Q: The target is nicotinic acid mononucleotide adenylyltransferase from Paenibacillus: MAREVYSVPYGYEPQEDEIKGTLIYYDDFDGVEDKELANALELTESKKFKKLVLYPLHDATINRMLKHSTQPFYKREDRLHDWKRDQSNERLIMVEGWEGKRKKYTPMEAALRHLTEYYPAPHFVFISPLYANLFASYSFFDEWIKKIRLIINDKPRELHPNLMKYENRWEIITGRDENK

The starting design is a 75-residue minibinder: HPSLAAIILAALWFLIKIYRQQLEALYQRLRQAKASGGGGSAKEIQELDDEIMDLQEIVMELDEAKAEVRQRASQ

The two are predicted to dock like this:
């Protein structure tokens, strides 16, 4: 039987423009598994983005946003570079070290401004439900959700009400989607 | 008779609105500085970026305070 309707769900909207853009993976990458990184790269290739930008947050940013500690930035950044080096299509991957160069807390709005100015549009932000809900809770959300699109990378237990106001600006794509 | 939480939330909203207006003005100045010809002053662009960053940190503090007040009021 060739009919696996749920593995090829209807509802995909064509991309707005012909020009490939940037997929930005905004995350702490603390203890990240190769599978999670591979899912982002696979999405980059299947959606024909020009670039996958891995944007590891500085320890100070994570501590401020989530009030917990992680491995130091340089270890998490080195881990991402090691993974990138092993990929046959590594030229699609950029490990963005900007927060490491800043060495301090970087507000999410500042990160979004930097990334969208530096990398080609359109901008898609690949983001966990946790960080998506934080984004939706911030005063700059309404302004920024109109400029970028979100891809939420895991099943959310719940979503912030502000995301529901902009349903056409985000979608959920999980790496384990054989049963969507 | 608004509760204390409602009064605090209104004040935080007002402060956020003021700082967002300042940020918009700075964004406009930055756009103009970048457009005005060959980085007429890389120093001016850097100074605007620094000022924008400072205000973004203040707005984040206000957003965090707003979330804390809402959390306590919902208990």

Where do they meet?

A: Two binder helices lie across a patch of target helices and loops. The target offers Tyr105, Pro107, Tyr138 and Phe140 for packing, Ser139 for hydrogen bonding, and charges including Arg64, Glu109, Arg113, Glu117 and Glu143. Every structure and binding outcome here is computed, and none is measured.

Q: What do Y27E and I52P do to the starting design?

A: Predicted binding is far weaker, and no reliable pose emerges. Binder Tyr27, in the first helix, originally hydrogen-bonds to target Glu109 and rests against Arg113, which binder Ile52 only grazes. Glutamate may repel Glu109, and proline may disrupt the second helix. Either could be responsible.

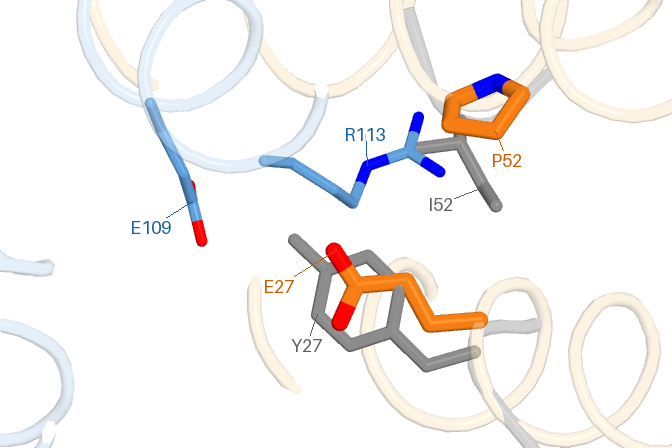
Y27E and I52P near target Glu109 and Arg113, with old side chains in gray, new ones in orange and target residues in blue. Here and below, any dashes link polar atoms that lie close in one sampled model; some don't hold up in repeat predictions, and the text doesn't count them.

Q: What about Y27W?

A: It is expected to hurt. Tryptophan lies against target Glu109 and Arg113 but loses the hydrogen bond to Glu109. That suggests tyrosine's hydroxyl supplies something a larger ring does not replace.

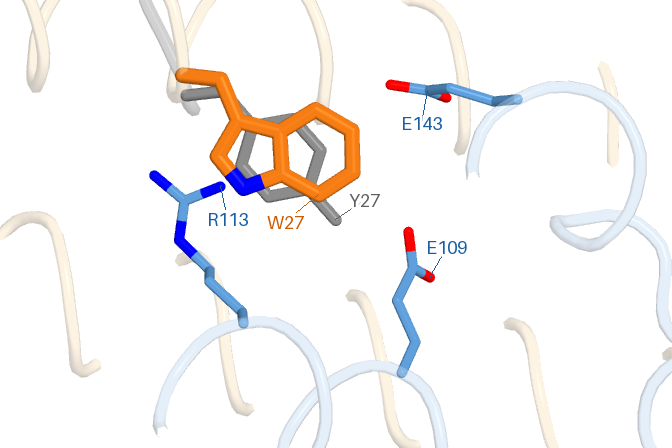
Y27W with target Glu109, Arg113 and Glu143.

Q: And E57K, in the second helix?

A: Predicted affinity is about the same, so the starting design remains the current lead. Like glutamate, lysine packs against target Tyr105 and Pro107, though it brings positive charge near Arg102 and Lys104. The packing may matter more here than the charge.

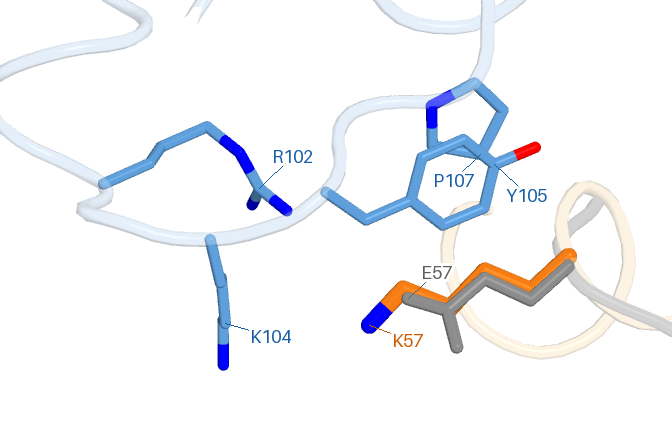
E57K with target Arg102, Lys104, Tyr105 and Pro107.

Q: How does K34Y with D63A fare?

A: Predicted affinity decreases sharply, leaving the binder's placement uncertain. In the current lead, Lys34 forms a salt bridge with target Glu117. Binder Asp63 nestles against target Tyr138 and Ser139, hydrogen-bonding to both the side chain and backbone of the serine. Tyrosine lacks the charge and alanine the hydrogen-bonding group, so both losses are plausible causes.

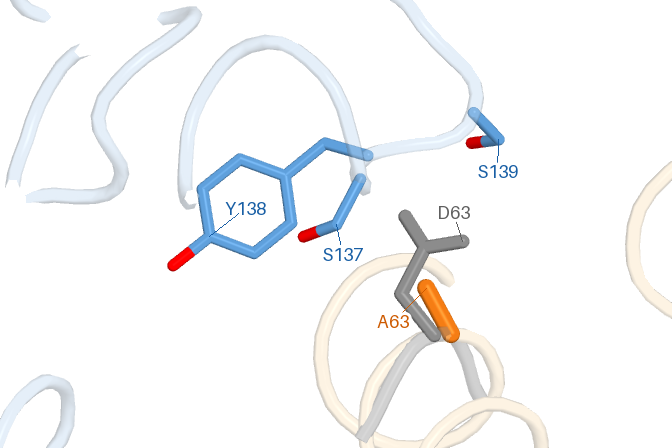
D63A laid onto the earlier design's pose, with target Ser137, Tyr138 and Ser139.

Q: Suppose the changes are K34R, D63S and E64Y?

A: They are expected to hurt badly, and the complex cannot be modelled with confidence. Arginine keeps the positive charge at binder position 34, but serine has less reach than Asp63, and tyrosine cannot reproduce binder Glu64's salt bridge with target Arg64. Their separate effects are unknown.

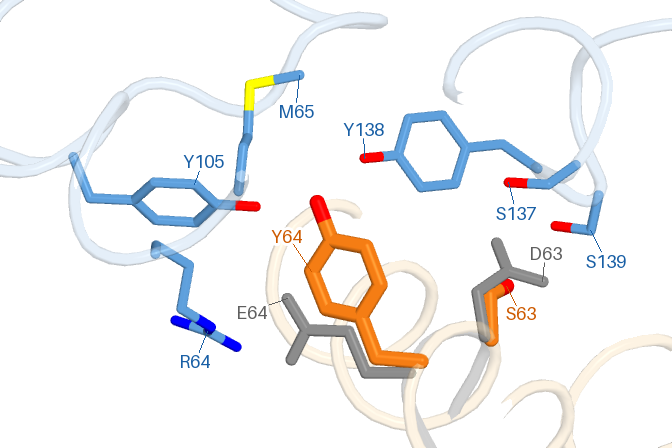
D63S and E64Y laid onto the earlier design's pose, with target Arg64, Met65, Tyr105 and Ser137 to Ser139.

Q: What happens with E57L and D63N?

A: Predicted binding is much weaker, again without a trustworthy pose. Leucine could in principle pack against target Tyr105 and Pro107, while asparagine keeps aspartate's shape but loses its charge. The recurring losses suggest that target Ser139 favors aspartate at binder position 63, although each variant also changes something else.

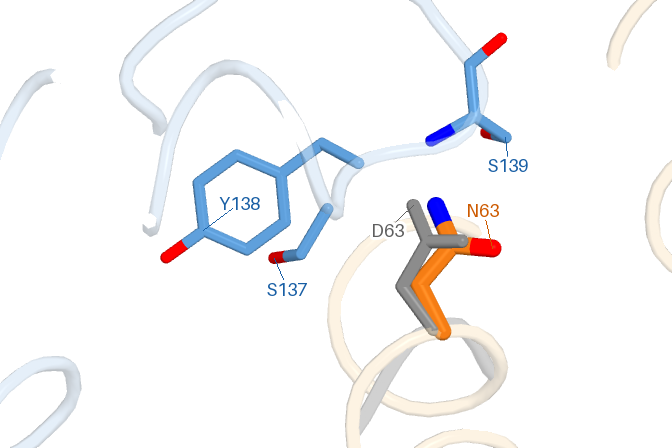
D63N laid onto the earlier design's pose, with target Ser137, Tyr138 and Ser139.

Q: What does V59N do?

A: Predicted affinity increases, and this variant becomes the current lead. Binder Val59, one helical turn from Asp63, only brushes target Ser139, whereas asparagine hydrogen-bonds to it. Giving that serine another polar partner probably explains the gain, which comes even though binder Glu61 loses its salt bridge with target Arg64.

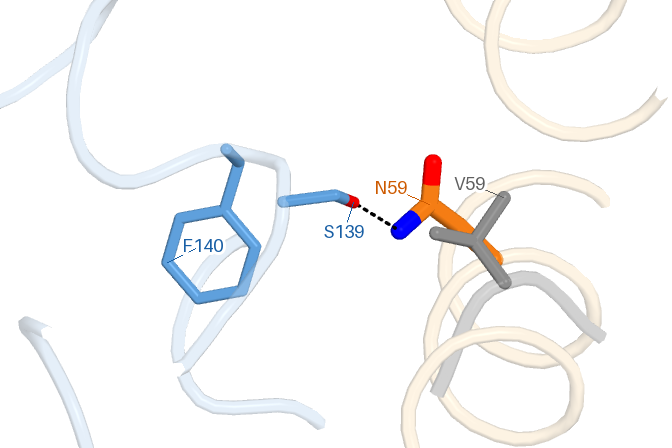
V59N with target Ser139 and Phe140.

Q: And E61D on that background?

A: Predicted binding is essentially unchanged, and the change is not kept. Binder Glu61 now hardly reaches target Arg64, and aspartate restores a salt bridge there. Such a bridge may add little because water competes for both charges.

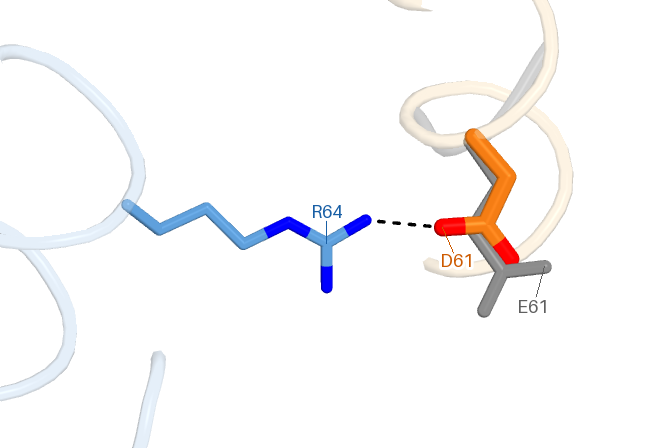
E61D with target Arg64.

Q: What about L30G, Q56N and E61P together?

A: Predicted affinity decreases steeply, with no dependable pose. Binder Leu30 and Glu61 make only glancing contact with target Arg113 and Arg64 respectively, but glycine and proline tend to destabilize helices. Asparagine also shortens binder Gln56, which sits against target Pro107, Glu109 and Ala110. Damage to the fold, the packing or both could explain it.

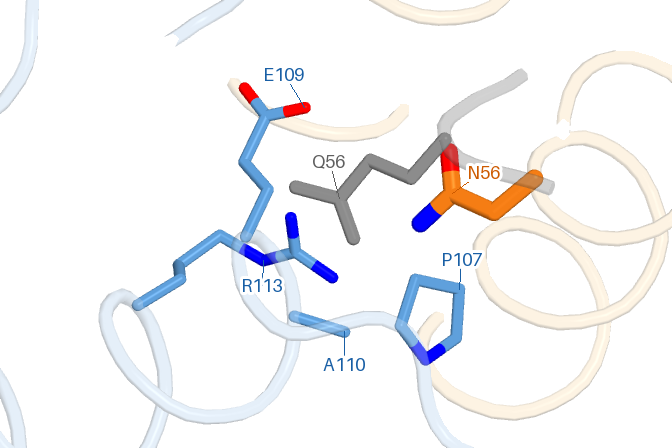
Q56N with target Pro107, Glu109, Ala110 and Arg113.

Q: How do R20D and M53I compare with the current lead?

A: The pair is expected to hurt. Binder Arg20 forms salt bridges with target Glu109 and Glu143 and leans on Phe140, while aspartate makes no lasting contact. The hydrogen bonds from binder Tyr27 and Asn59 disappear too. Isoleucine keeps Met53's packing against target Arg102, Pro107 and Ala110 and adds Trp98, so losing the arginine is the likelier cause, though it is not tested alone.

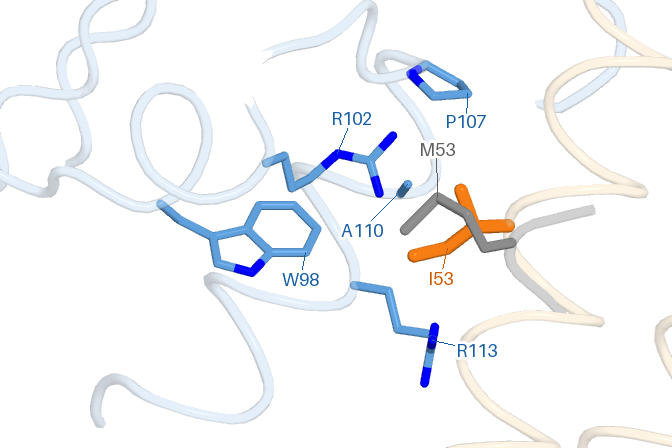
M53I with target Trp98, Arg102, Pro107, Ala110 and Arg113.

Q: What does E57S do?

A: Predicted binding is weaker. Binder Glu57 lies against target Tyr105 and Pro107, but serine only skims Pro107. In this setting it appears too short to supply the packing that glutamate and lysine both provide.

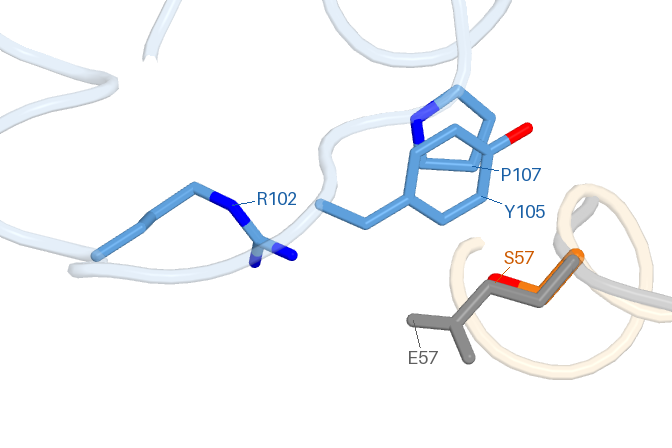
E57S with target Arg102, Tyr105 and Pro107.

Q: And Q56E with M60Q?

A: Together they are expected to help, and the variant becomes the current lead. Binder Glu56 keeps glutamine's packing and adds a salt bridge with target Arg113, despite the nearby negative charge of Glu109. Where binder Met60 simply packs against target Tyr138, glutamine also contacts Pro107 and hydrogen-bonds to Tyr105 and the backbone of Met108. Binder Glu61 regains its bridge with target Arg64 as well. Both new side chains seem to satisfy polar groups without sacrificing packing, but neither can be credited alone.

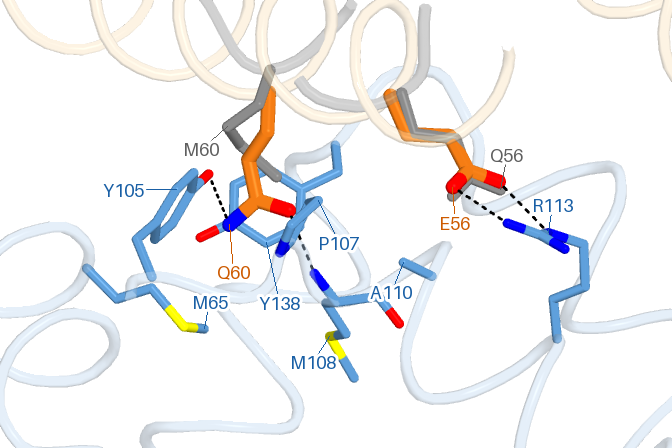
M60Q and Q56E with target Met65, Tyr105, Pro107, Met108, Ala110, Arg113 and Tyr138.

Q: What follows from Y27F, E57P and D63P?

A: Predicted binding is drastically weaker, and no convincing pose is found. Phenylalanine lacks the hydroxyl that binder Tyr27 offers target Glu109. The prolines replace side chains contacting target Tyr105, Tyr138 and Ser139, and probably distort the second helix too.

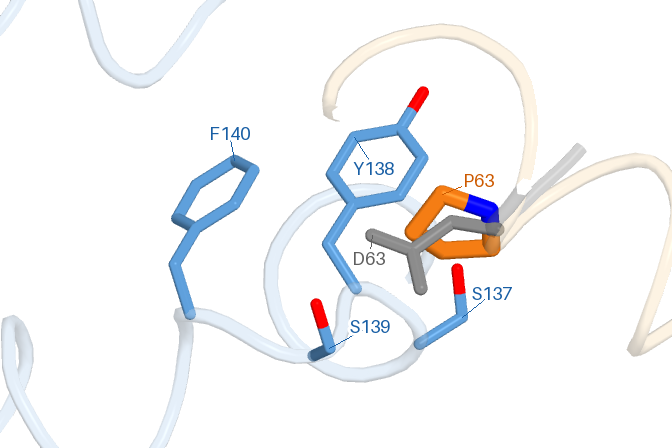
D63P laid onto the earlier design's pose, with target Ser137, Tyr138, Ser139 and Phe140.

Q: How about S41A, E57S and A67N?

A: Predicted affinity increases, making this the current lead. Binder position 41 stays clear of the target as either serine or alanine. Ala67 has no stable contact, but asparagine hydrogen-bonds to target Ser137, and binder Lys66 gains a hydrogen bond to that serine's backbone.

Binder Ser57 this time keeps glutamate's contact with target Tyr105, so its effect may depend on its neighbors. The new bonds to Ser137 are a plausible source of the gain, though no variant isolates them.

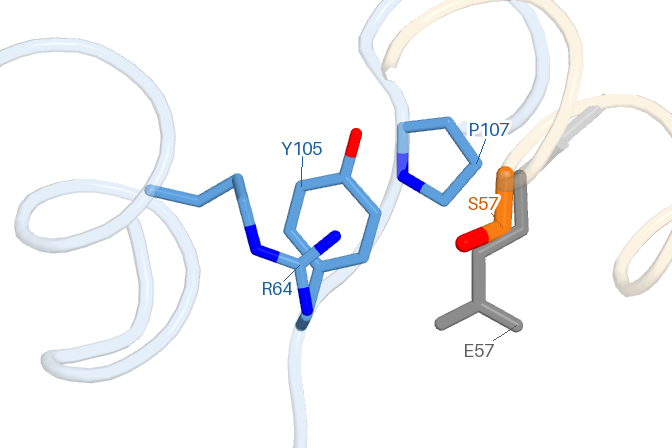
E57S with target Arg64, Tyr105 and Pro107.

Q: And S3A, R31A and E64I?

A: They are expected to make little difference and are not carried forward. Binder positions 3 and 31 have no persistent target contact before or after. Isoleucine trades binder Glu64's packing on target Arg64 for light touches with Arg64, Met65, Tyr105 and Tyr138.

Binder Glu61 also stops packing on Arg64 but hydrogen-bonds to target Tyr105, binder Ser57 meets target Pro107, and binder Glu68 pairs with target Lys67. These gains and losses may roughly cancel.

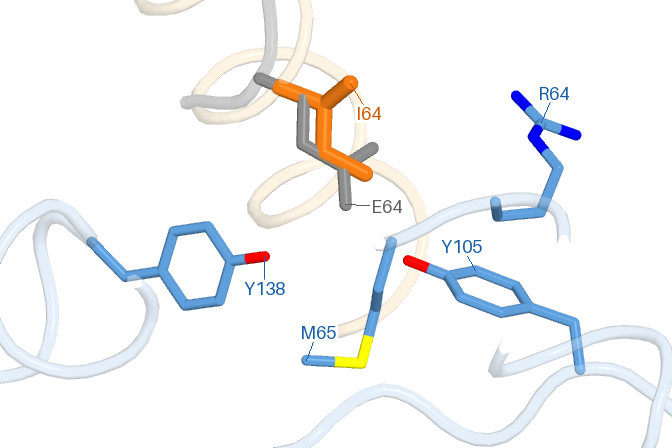
E64I with target Arg64, Met65, Tyr105 and Tyr138.

Q: Which design is best overall?

A: The one carrying S41A, Q56E, E57S, V59N, M60Q and A67N. Its predicted binding is far stronger than the starting design's, and its interface is modelled with confidence.

Its sequence is: HPSLAAIILAALWFLIKIYRQQLEALYQRLRQAKASGGGGAAKEIQELDDEIMDLESINQELDEAKNEVRQRASQ

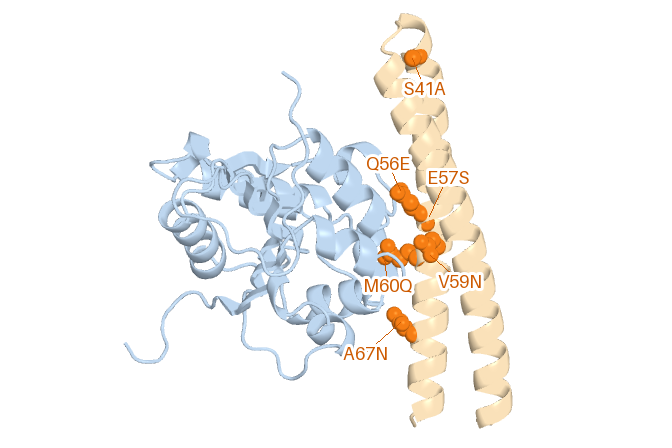
The final complex, with the target in pale blue, the binder in pale orange and side chains that differ from the start as orange spheres.

Q: What does this target want from a binder?

A: The predictions favor polar side chains that both pack and hydrogen-bond. On the binder's second helix, Asn59 and Asp63 engage target Ser139, Lys66 and Asn67 reach Ser137, and Gln60 links Tyr105 with the Met108 backbone. Binder Met53 provides hydrophobic packing against target Trp98 and Ala110, while the acidic Asp49 and Glu56 pair with target Arg113.

On the first helix, the favored design keeps Arg20 between target Glu109 and Glu143, Tyr27 with its hydroxyl on Glu109, and Lys34 opposite Glu117. Binder positions 61 and 64 look more tolerant, and the preference at 57 seems to depend on context.

The predictions argue against replacing binder Tyr27 or Asp63, reversing the charge at position 20, or putting proline or glycine inside the helices. Of those cautions, only the one about Tyr27 is supported by a change made on its own.